Side-chain swaps in a nanobody against a HicA family toxin

The surface this nanobody covered on its target, a bacterial addiction module toxin of the HicA family, took in helical stretches and the loops at both ends of the chain. It was rich in lysine and arginine, with hydrophobic side chains lying between them.

Target sequence: MKSVSGKEFAKILERHGWTLLRVQGSHHIYGKTGSDVRLSVPIHGNQALKKGLLRHLMKMAGISKSGR

Starting nanobody sequence: ELQLVESGGGLVQAGGSLTVSCAASGFTFSLSAMGWSRQAPGKERELVAGIRANGRTYYADTVKGRFTISRDNAKNTLYLQMNSLKPEDTAMYYCARLFLLDDDFDPYLLYWGQGTQVTVSG

The predicted pose of the binder on its target:
């Protein structure tokens, strides 16, 4: 199946309550009210996020597998 | 921008049938895995059916043989046909966008809609 781009993942983060705090080069930095966690999402046009990075970001964002 | 809007829920007698629908927008529906999850009060969320972009399907054992998931890529619409309904099928039904990181069917729920209530009276 197709991967998820940084741009698409940013939209998914916003739907989960994360907001864009700042842009540092190609990285968009997301935060969530009440949390010290920061998510650094690389945005390079429509380029897909690497699988390992996507897995890490989903874990940090609390996006879990369907089993729960 | 990303939207999943469920519809078609309602009250139905046990043994009856109902179809729920989901209108999708803001992403490439035809390339996305999609699914239906449900949650009854006091119970955990359950993924009852899924469908890959290539049309391959998944069903939870609790609904296998009774429910059919389908998609219409031209209309960006996901369907769940529910037959032989039981009172225990009573739940809020959510259309969900899925992501399969590995080849096994073990999806992430990326996001879901507001849901449509299905109530089965005995």
């Amino acid at each position: 199946m197709k991967s998820v781009s940084g741009k698409e993942f940013a939209k998914i983060l916003e739907r989960h309550g994360w907001t864009l705090l700042r842009v540092q080069g190609s990285h968009h930095i997301y935060g969530k009210t009440g949390s010290d966690v920061r998510l650094s999402v690389p945005i390079h046009g429509n380029q897909a996020l690497k699988k390992g990075l996507l897995r890490h970001l989903m874990k940090m964002a609390g996006i879990s597998k369907s089993g729960r | 921008e990303l939207q999943l809007v469920e519809s078609g829920g309602g009250l139905v007698q046990a043994g009856g049938s109902l179809t729920v629908s989901c209108a999708a927008s803001g992403f490439t529906f035809s390339l996305s895995a999609m699914g239906w999850s449900r949650q009854a009060p006091g119970k955990e969320r359950e993924l009852v059916a899924g469908i890959r972009a290539n049309g391959r399907t998944y069903y939870a054992d609790t609904v296998k043989g009774r429910f059919t998931i389908s998609r219409d890529n031209a209309k960006n619409t996901l369907y769940l046909q529910m037959n032989s309904l039981k009172p225990e099928d009573t739940a809020m039904y959510y259309c969900a966008r899925l992501f399969l990181l590995d080849d096994d069917f073990d999806p992430y729920l990326l996001y879901w809609g507001q849901g449509t209530q299905v109530t089965v009276s005995g």

All structures and effects here were computed by comparing predicted interfaces, and none was measured. Numbering is sequential along each chain and follows no antibody scheme. Every swap was made in the binder, on the best design so far, which I call the working design. Target residues are labelled as such.

The D102→Q variant was a drop, predicted to bind the target far worse. In CDR3, D102 had formed a salt bridge with target K51, and with glutamine there the binder could not be placed reliably. Glutamine is polar but longer and uncharged, so the lysine probably needed a negative partner.

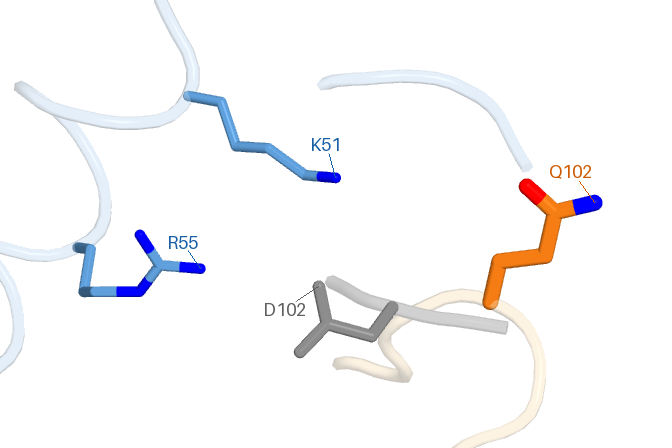
D102→Q laid onto the earlier design's pose near target K51 and R55, with the old side chain gray, the new one orange and target residues blue. Only one of the repeated predictions is pictured each time, with dashes for its possible hydrogen bonds; the text goes by what most predictions agree on, which may be fewer bonds.

The D106→L mutation severely compromised predicted affinity. This CDR3 aspartate had rested against target K65 and formed a salt bridge with it, whereas the mutant had no convincing bound structure. Leucine can lie along a lysine's carbon chain, but its side chain offers neither charge nor hydrogen bonds, which likely mattered here.

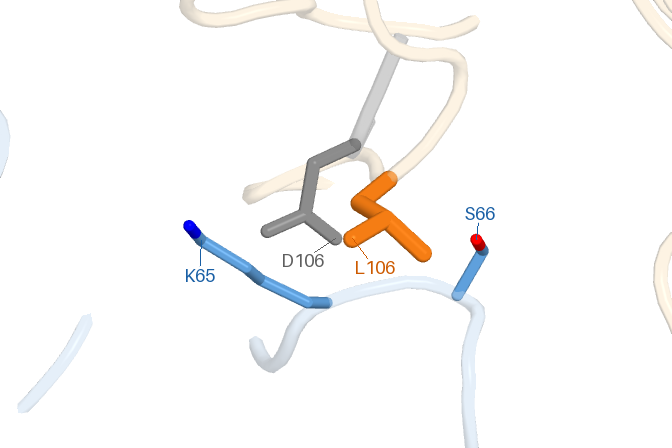
D106→L laid onto the earlier design's pose, beside target K65 and S66.

In mutant L109→I, modelled binding was enhanced, and it became the working design. Both residues at this CDR3 position made a main-chain hydrogen bond to the backbone of target S64 and leaned on target S66, so the contacts did not explain the gain. Isoleucine's branch near the backbone may have favored the extended shape that such pairing needs.

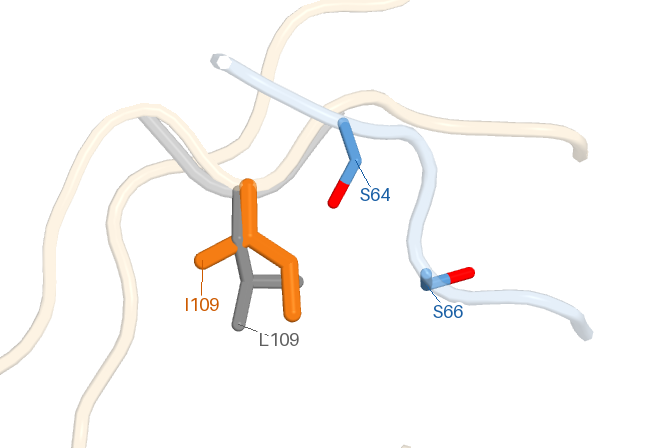
L109→I with target S64 and S66.

The expected effect of Y58→L on affinity was detrimental. The CDR2 tyrosine had lain against target R68, while leucine found no lasting contact. Elsewhere, L2 came off target I12, D102 lost its salt bridge to target K51, and I109 lost its backbone bond to target S64. The cost may therefore have come from a wider shift of the interface.

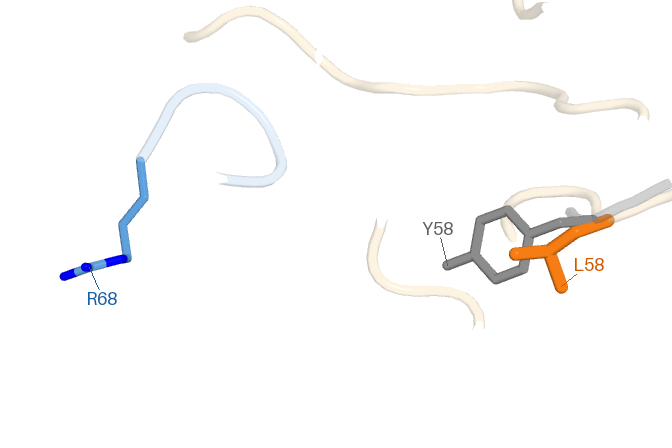
Y58→L with target R68.

The F27→V variant, set against the working design, was a weaker binder in the prediction. Both side chains at this CDR1 position only grazed target E8, so direct contacts gave no explanation. The larger ring may have helped support the binder's own loop.

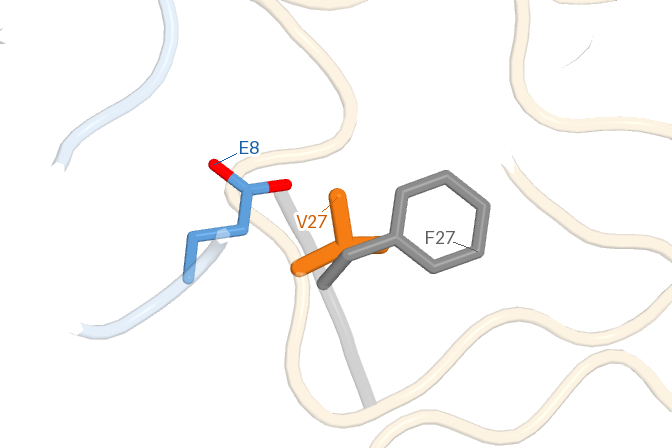
F27→V with target E8.

Y108→F yielded a much looser predicted binder. The CDR3 tyrosine had nestled against target M58, S64 and K65, but the phenylalanine version gave no trustworthy complex. Since only the hydroxyl was removed, that group seemed important, although no hydrogen bond had been identified for it.

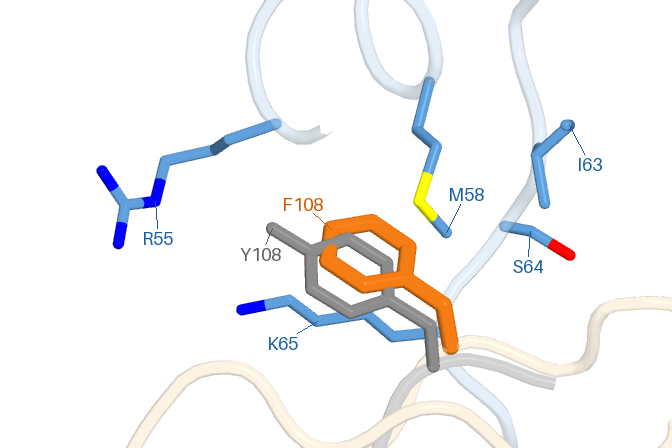
Y108→F among target R55, M58, I63, S64 and K65.

The Y111→E variant was one to discard, with far worse computed binding. In CDR3, Y111 had covered target I12 and R15, and the mutant's placement was uncertain. Glutamate might look like a good partner for arginine, but it presumably could not replace a broad ring lying over the isoleucine and the arginine's stem.

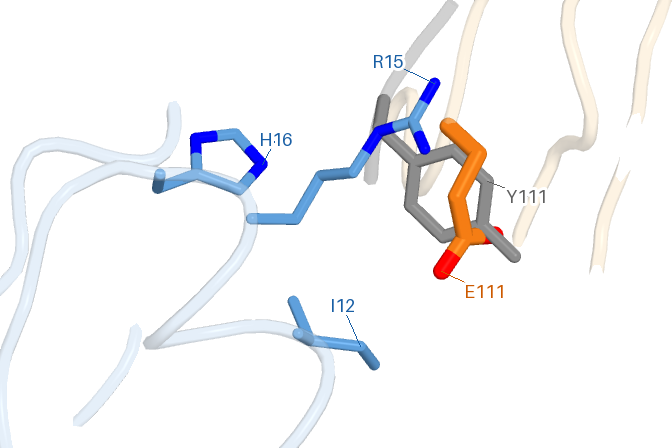
Y111→E with target I12, R15 and H16.

The L31→D mutation boosted predicted affinity and joined I109 in the working design. Leucine in CDR1 had only brushed target M1, whereas aspartate formed a backbone-to-backbone hydrogen bond with it. The side chain's part was probably indirect: a small acid may have let the loop settle against a positively charged target.

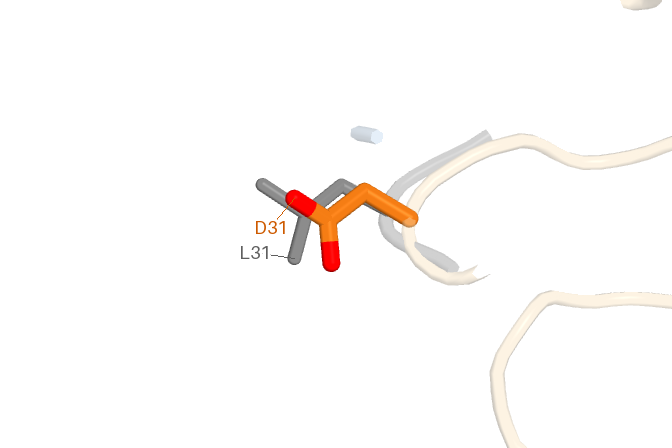
Close-up of L31→D, with no target residue near enough to be drawn.

In mutant R97→M, modelled binding was diminished. At the base of CDR3, arginine's salt bridge to target E8 gave way to methionine packing against target K2 and I12. Binder E1 gained a salt bridge to target K11, Y108 reached target I63 and Y111 reached target K11. However, L101 left target K51, and I109 lost its backbone bond to target S64. The added contacts apparently did not repay the lost ones.

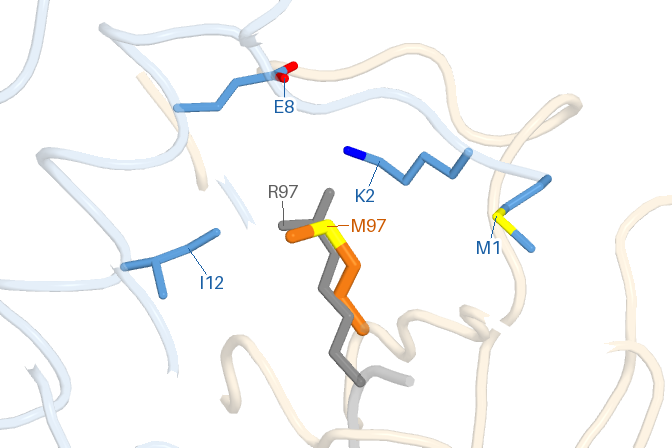
R97→M with target M1, K2, E8 and I12.

Y58→N had essentially no expected effect on affinity, and the tyrosine stayed. In this working design Y58 only skimmed target R68, and asparagine made no persistent contact. Leucine had done worse here, but in an earlier background. Either the tyrosine now contributed less, or a polar replacement suited the site better than a hydrophobic one.

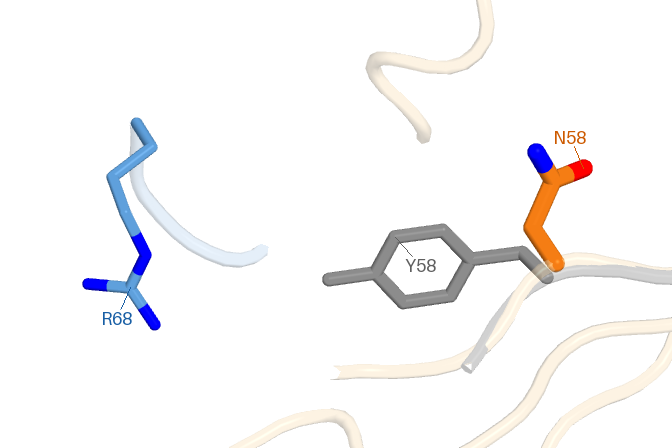
Y58→N with target R68.

The P107→A variant, compared with the working design, was predicted to be a far weaker binder. The backbone of this CDR3 proline had hydrogen-bonded to that of target S66, and no dependable complex emerged with alanine. Alanine has the same carbonyl, so proline's ring probably served to hold it in position.

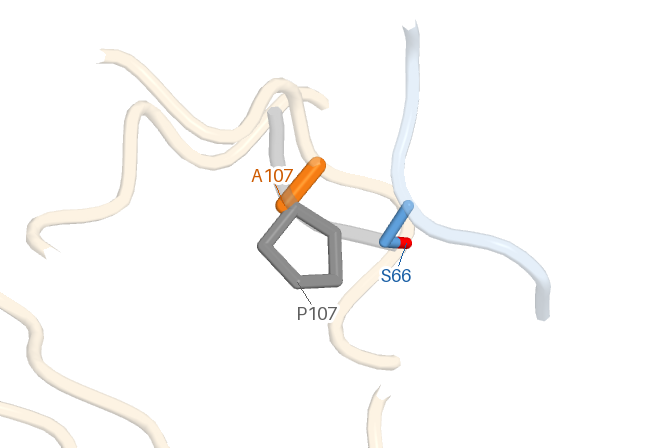
P107→A with target S66.

L100→I gave a looser binder in the model. Leucine at this CDR3 position had hardly met target M1, and isoleucine packed against it, but neighboring F99 lost contact with target M58. Gaining a contact at the target's chain end seemed a poor trade for disturbing the phenylalanine.

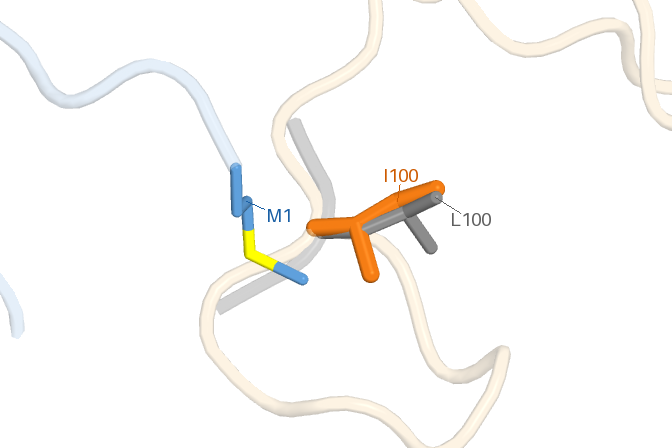
L100→I with target M1.

The P107→Y variant was a drop, expected to bind far worse. Where proline had paired with the backbone of target S66, tyrosine left the binding arrangement unresolved. With both a small and a large replacement faring badly, proline's restraint on the loop looked more important than side-chain size.

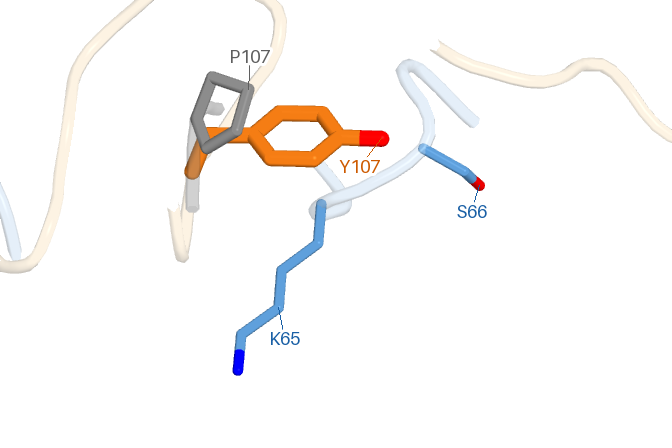
P107→Y with target K65 and S66.

The L110→Y mutation sharply reduced computed affinity. This CDR3 leucine had sat against target I12 while its backbone hydrogen-bonded to target H16. The mutant could not be positioned with confidence, perhaps because a longer, rigid ring with a polar tip did not fit the space.

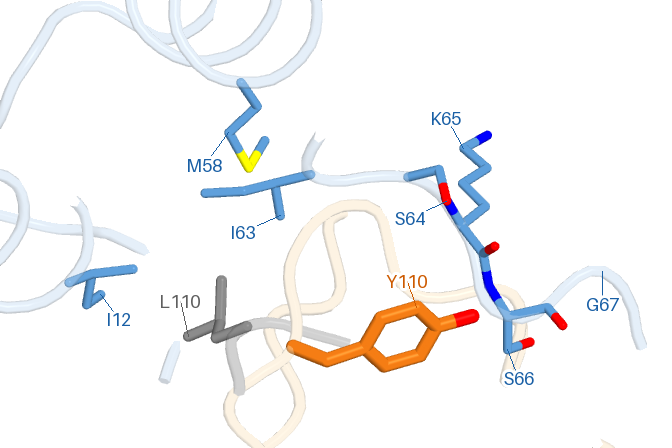
L110→Y laid onto the earlier design's pose, with target I12, M58 and I63 through G67.

In mutant Y108→D, predicted binding was greatly diminished. The ring's packing against target M58, S64 and K65 was replaced by no clear binding mode at all. Even with a lysine nearby, a short acid seemed unable to stand in for that much surface.

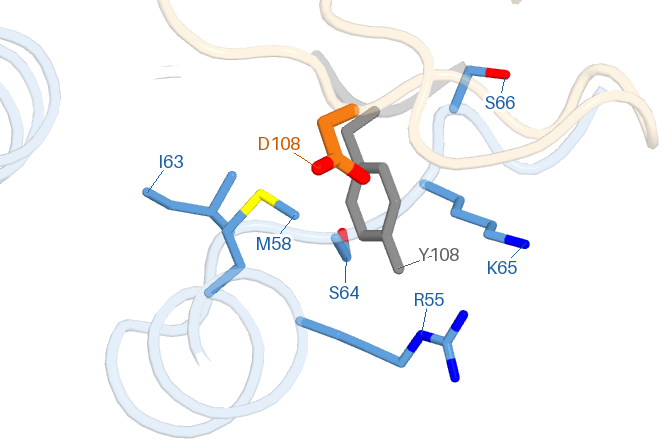
Y108→D laid onto the earlier design's pose, with target R55, M58 and I63 through S66.

The modelled effect of Y108→R on affinity was strongly detrimental. Arginine gave no reliable complex, and it would have brought positive charge near target R55 and K65. Charge could not also explain phenylalanine and aspartate, so the simplest reading was that the site needed tyrosine's ring and hydroxyl together.

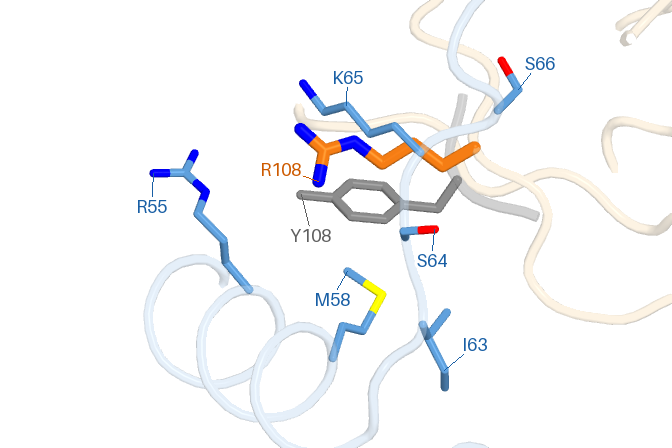
Y108→R laid onto the earlier design's pose, with target R55, M58 and I63 through S66.

The D106→T variant, set against the working design, was a far weaker predicted binder. Aspartate had packed and paired with target K65, while threonine left the complex in doubt. Taken with the leucine result, this suggested that the position needed the carboxylate and that polarity alone was not enough.

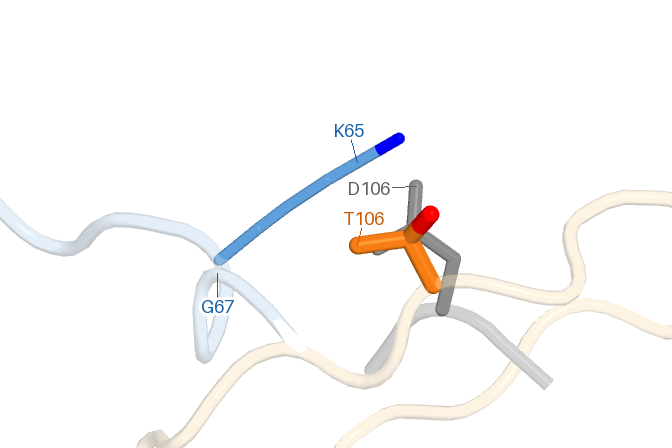
D106→T laid onto the earlier design's pose, beside target K65 and G67.

Y111→E, applied to the working design that now carried D31, again yielded a much looser binder in the prediction. Without the ring over target I12 and R15, no credible bound structure appeared. The gain in CDR1 evidently had not made this tyrosine dispensable.

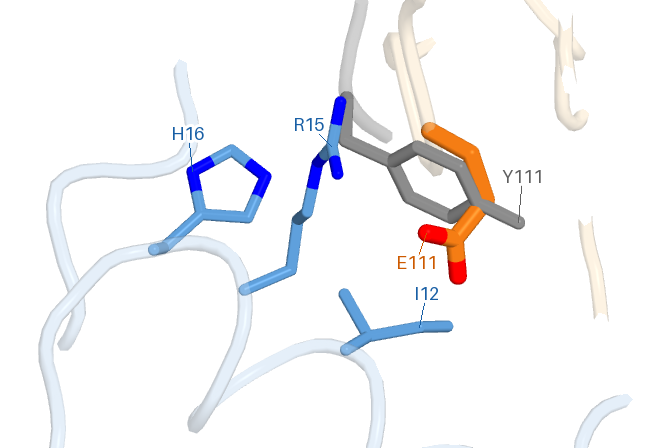
Y111→E beside target I12, R15 and H16.

The F105→D variant was a keeper, predicted to bind the target far better. The CDR3 phenylalanine had made no consistent contact, whereas the backbone of D105 hydrogen-bonded to target R68. Its neighbors also changed partners: D104 took over the salt bridge to target K65 from D106, which now hydrogen-bonded to the backbone and side chain of target S66. F99 lost contact with target M58, and L110 with target I12. Replacing an idle hydrophobic ring with an acid probably helped the loop fit the target's basic tail, outweighing those losses.

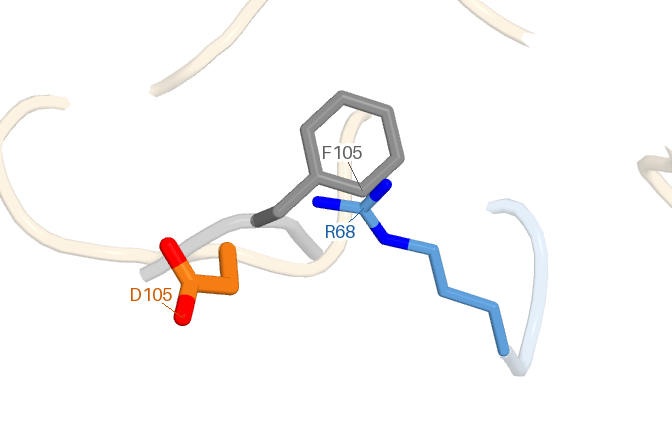
F105→D with target R68.

The best design overall carried L109→I, L31→D and F105→D. It ranked far above the start in predicted binding, and its interface was modelled with confidence.

Final nanobody sequence: ELQLVESGGGLVQAGGSLTVSCAASGFTFSDSAMGWSRQAPGKERELVAGIRANGRTYYADTVKGRFTISRDNAKNTLYLQMNSLKPEDTAMYYCARLFLLDDDDDPYILYWGQGTQVTVSG

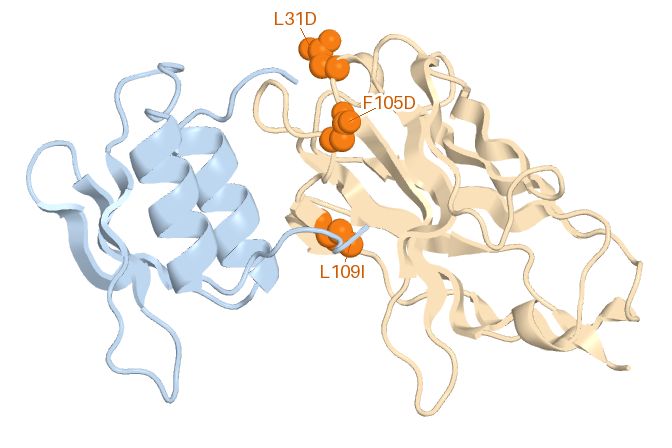
The whole final complex, with the target pale blue, the binder pale orange and the side chains that differ from the start as orange spheres.

For this target, the predictions favored an interface carried mainly by CDR3, with an acidic stretch facing the basic residues. D102 paired with target K51 and D104 with target K65, while D105 and D106 hydrogen-bonded along the target's tail from S66 to R68. Aspartate also beat leucine at binder position 31. Charge preferences were local, though, since R97 opposite target E8 did better than methionine.

The predictions also favored proline at binder position 107 and isoleucine at 109, where the two backbones paired. They preferred tyrosine at 108 against target M58, S64 and K65, tyrosine at 111 over target I12 and R15, leucine at 100 and 110, and phenylalanine at 27. Binder position 58 tolerated asparagine, although leucine had cost it in an earlier background. The swaps most to avoid were those that neutralized D102 or D106, replaced P107 or Y108, put a bulky ring at 110, or traded a well-packed tyrosine for an acid just because a positive charge lay nearby.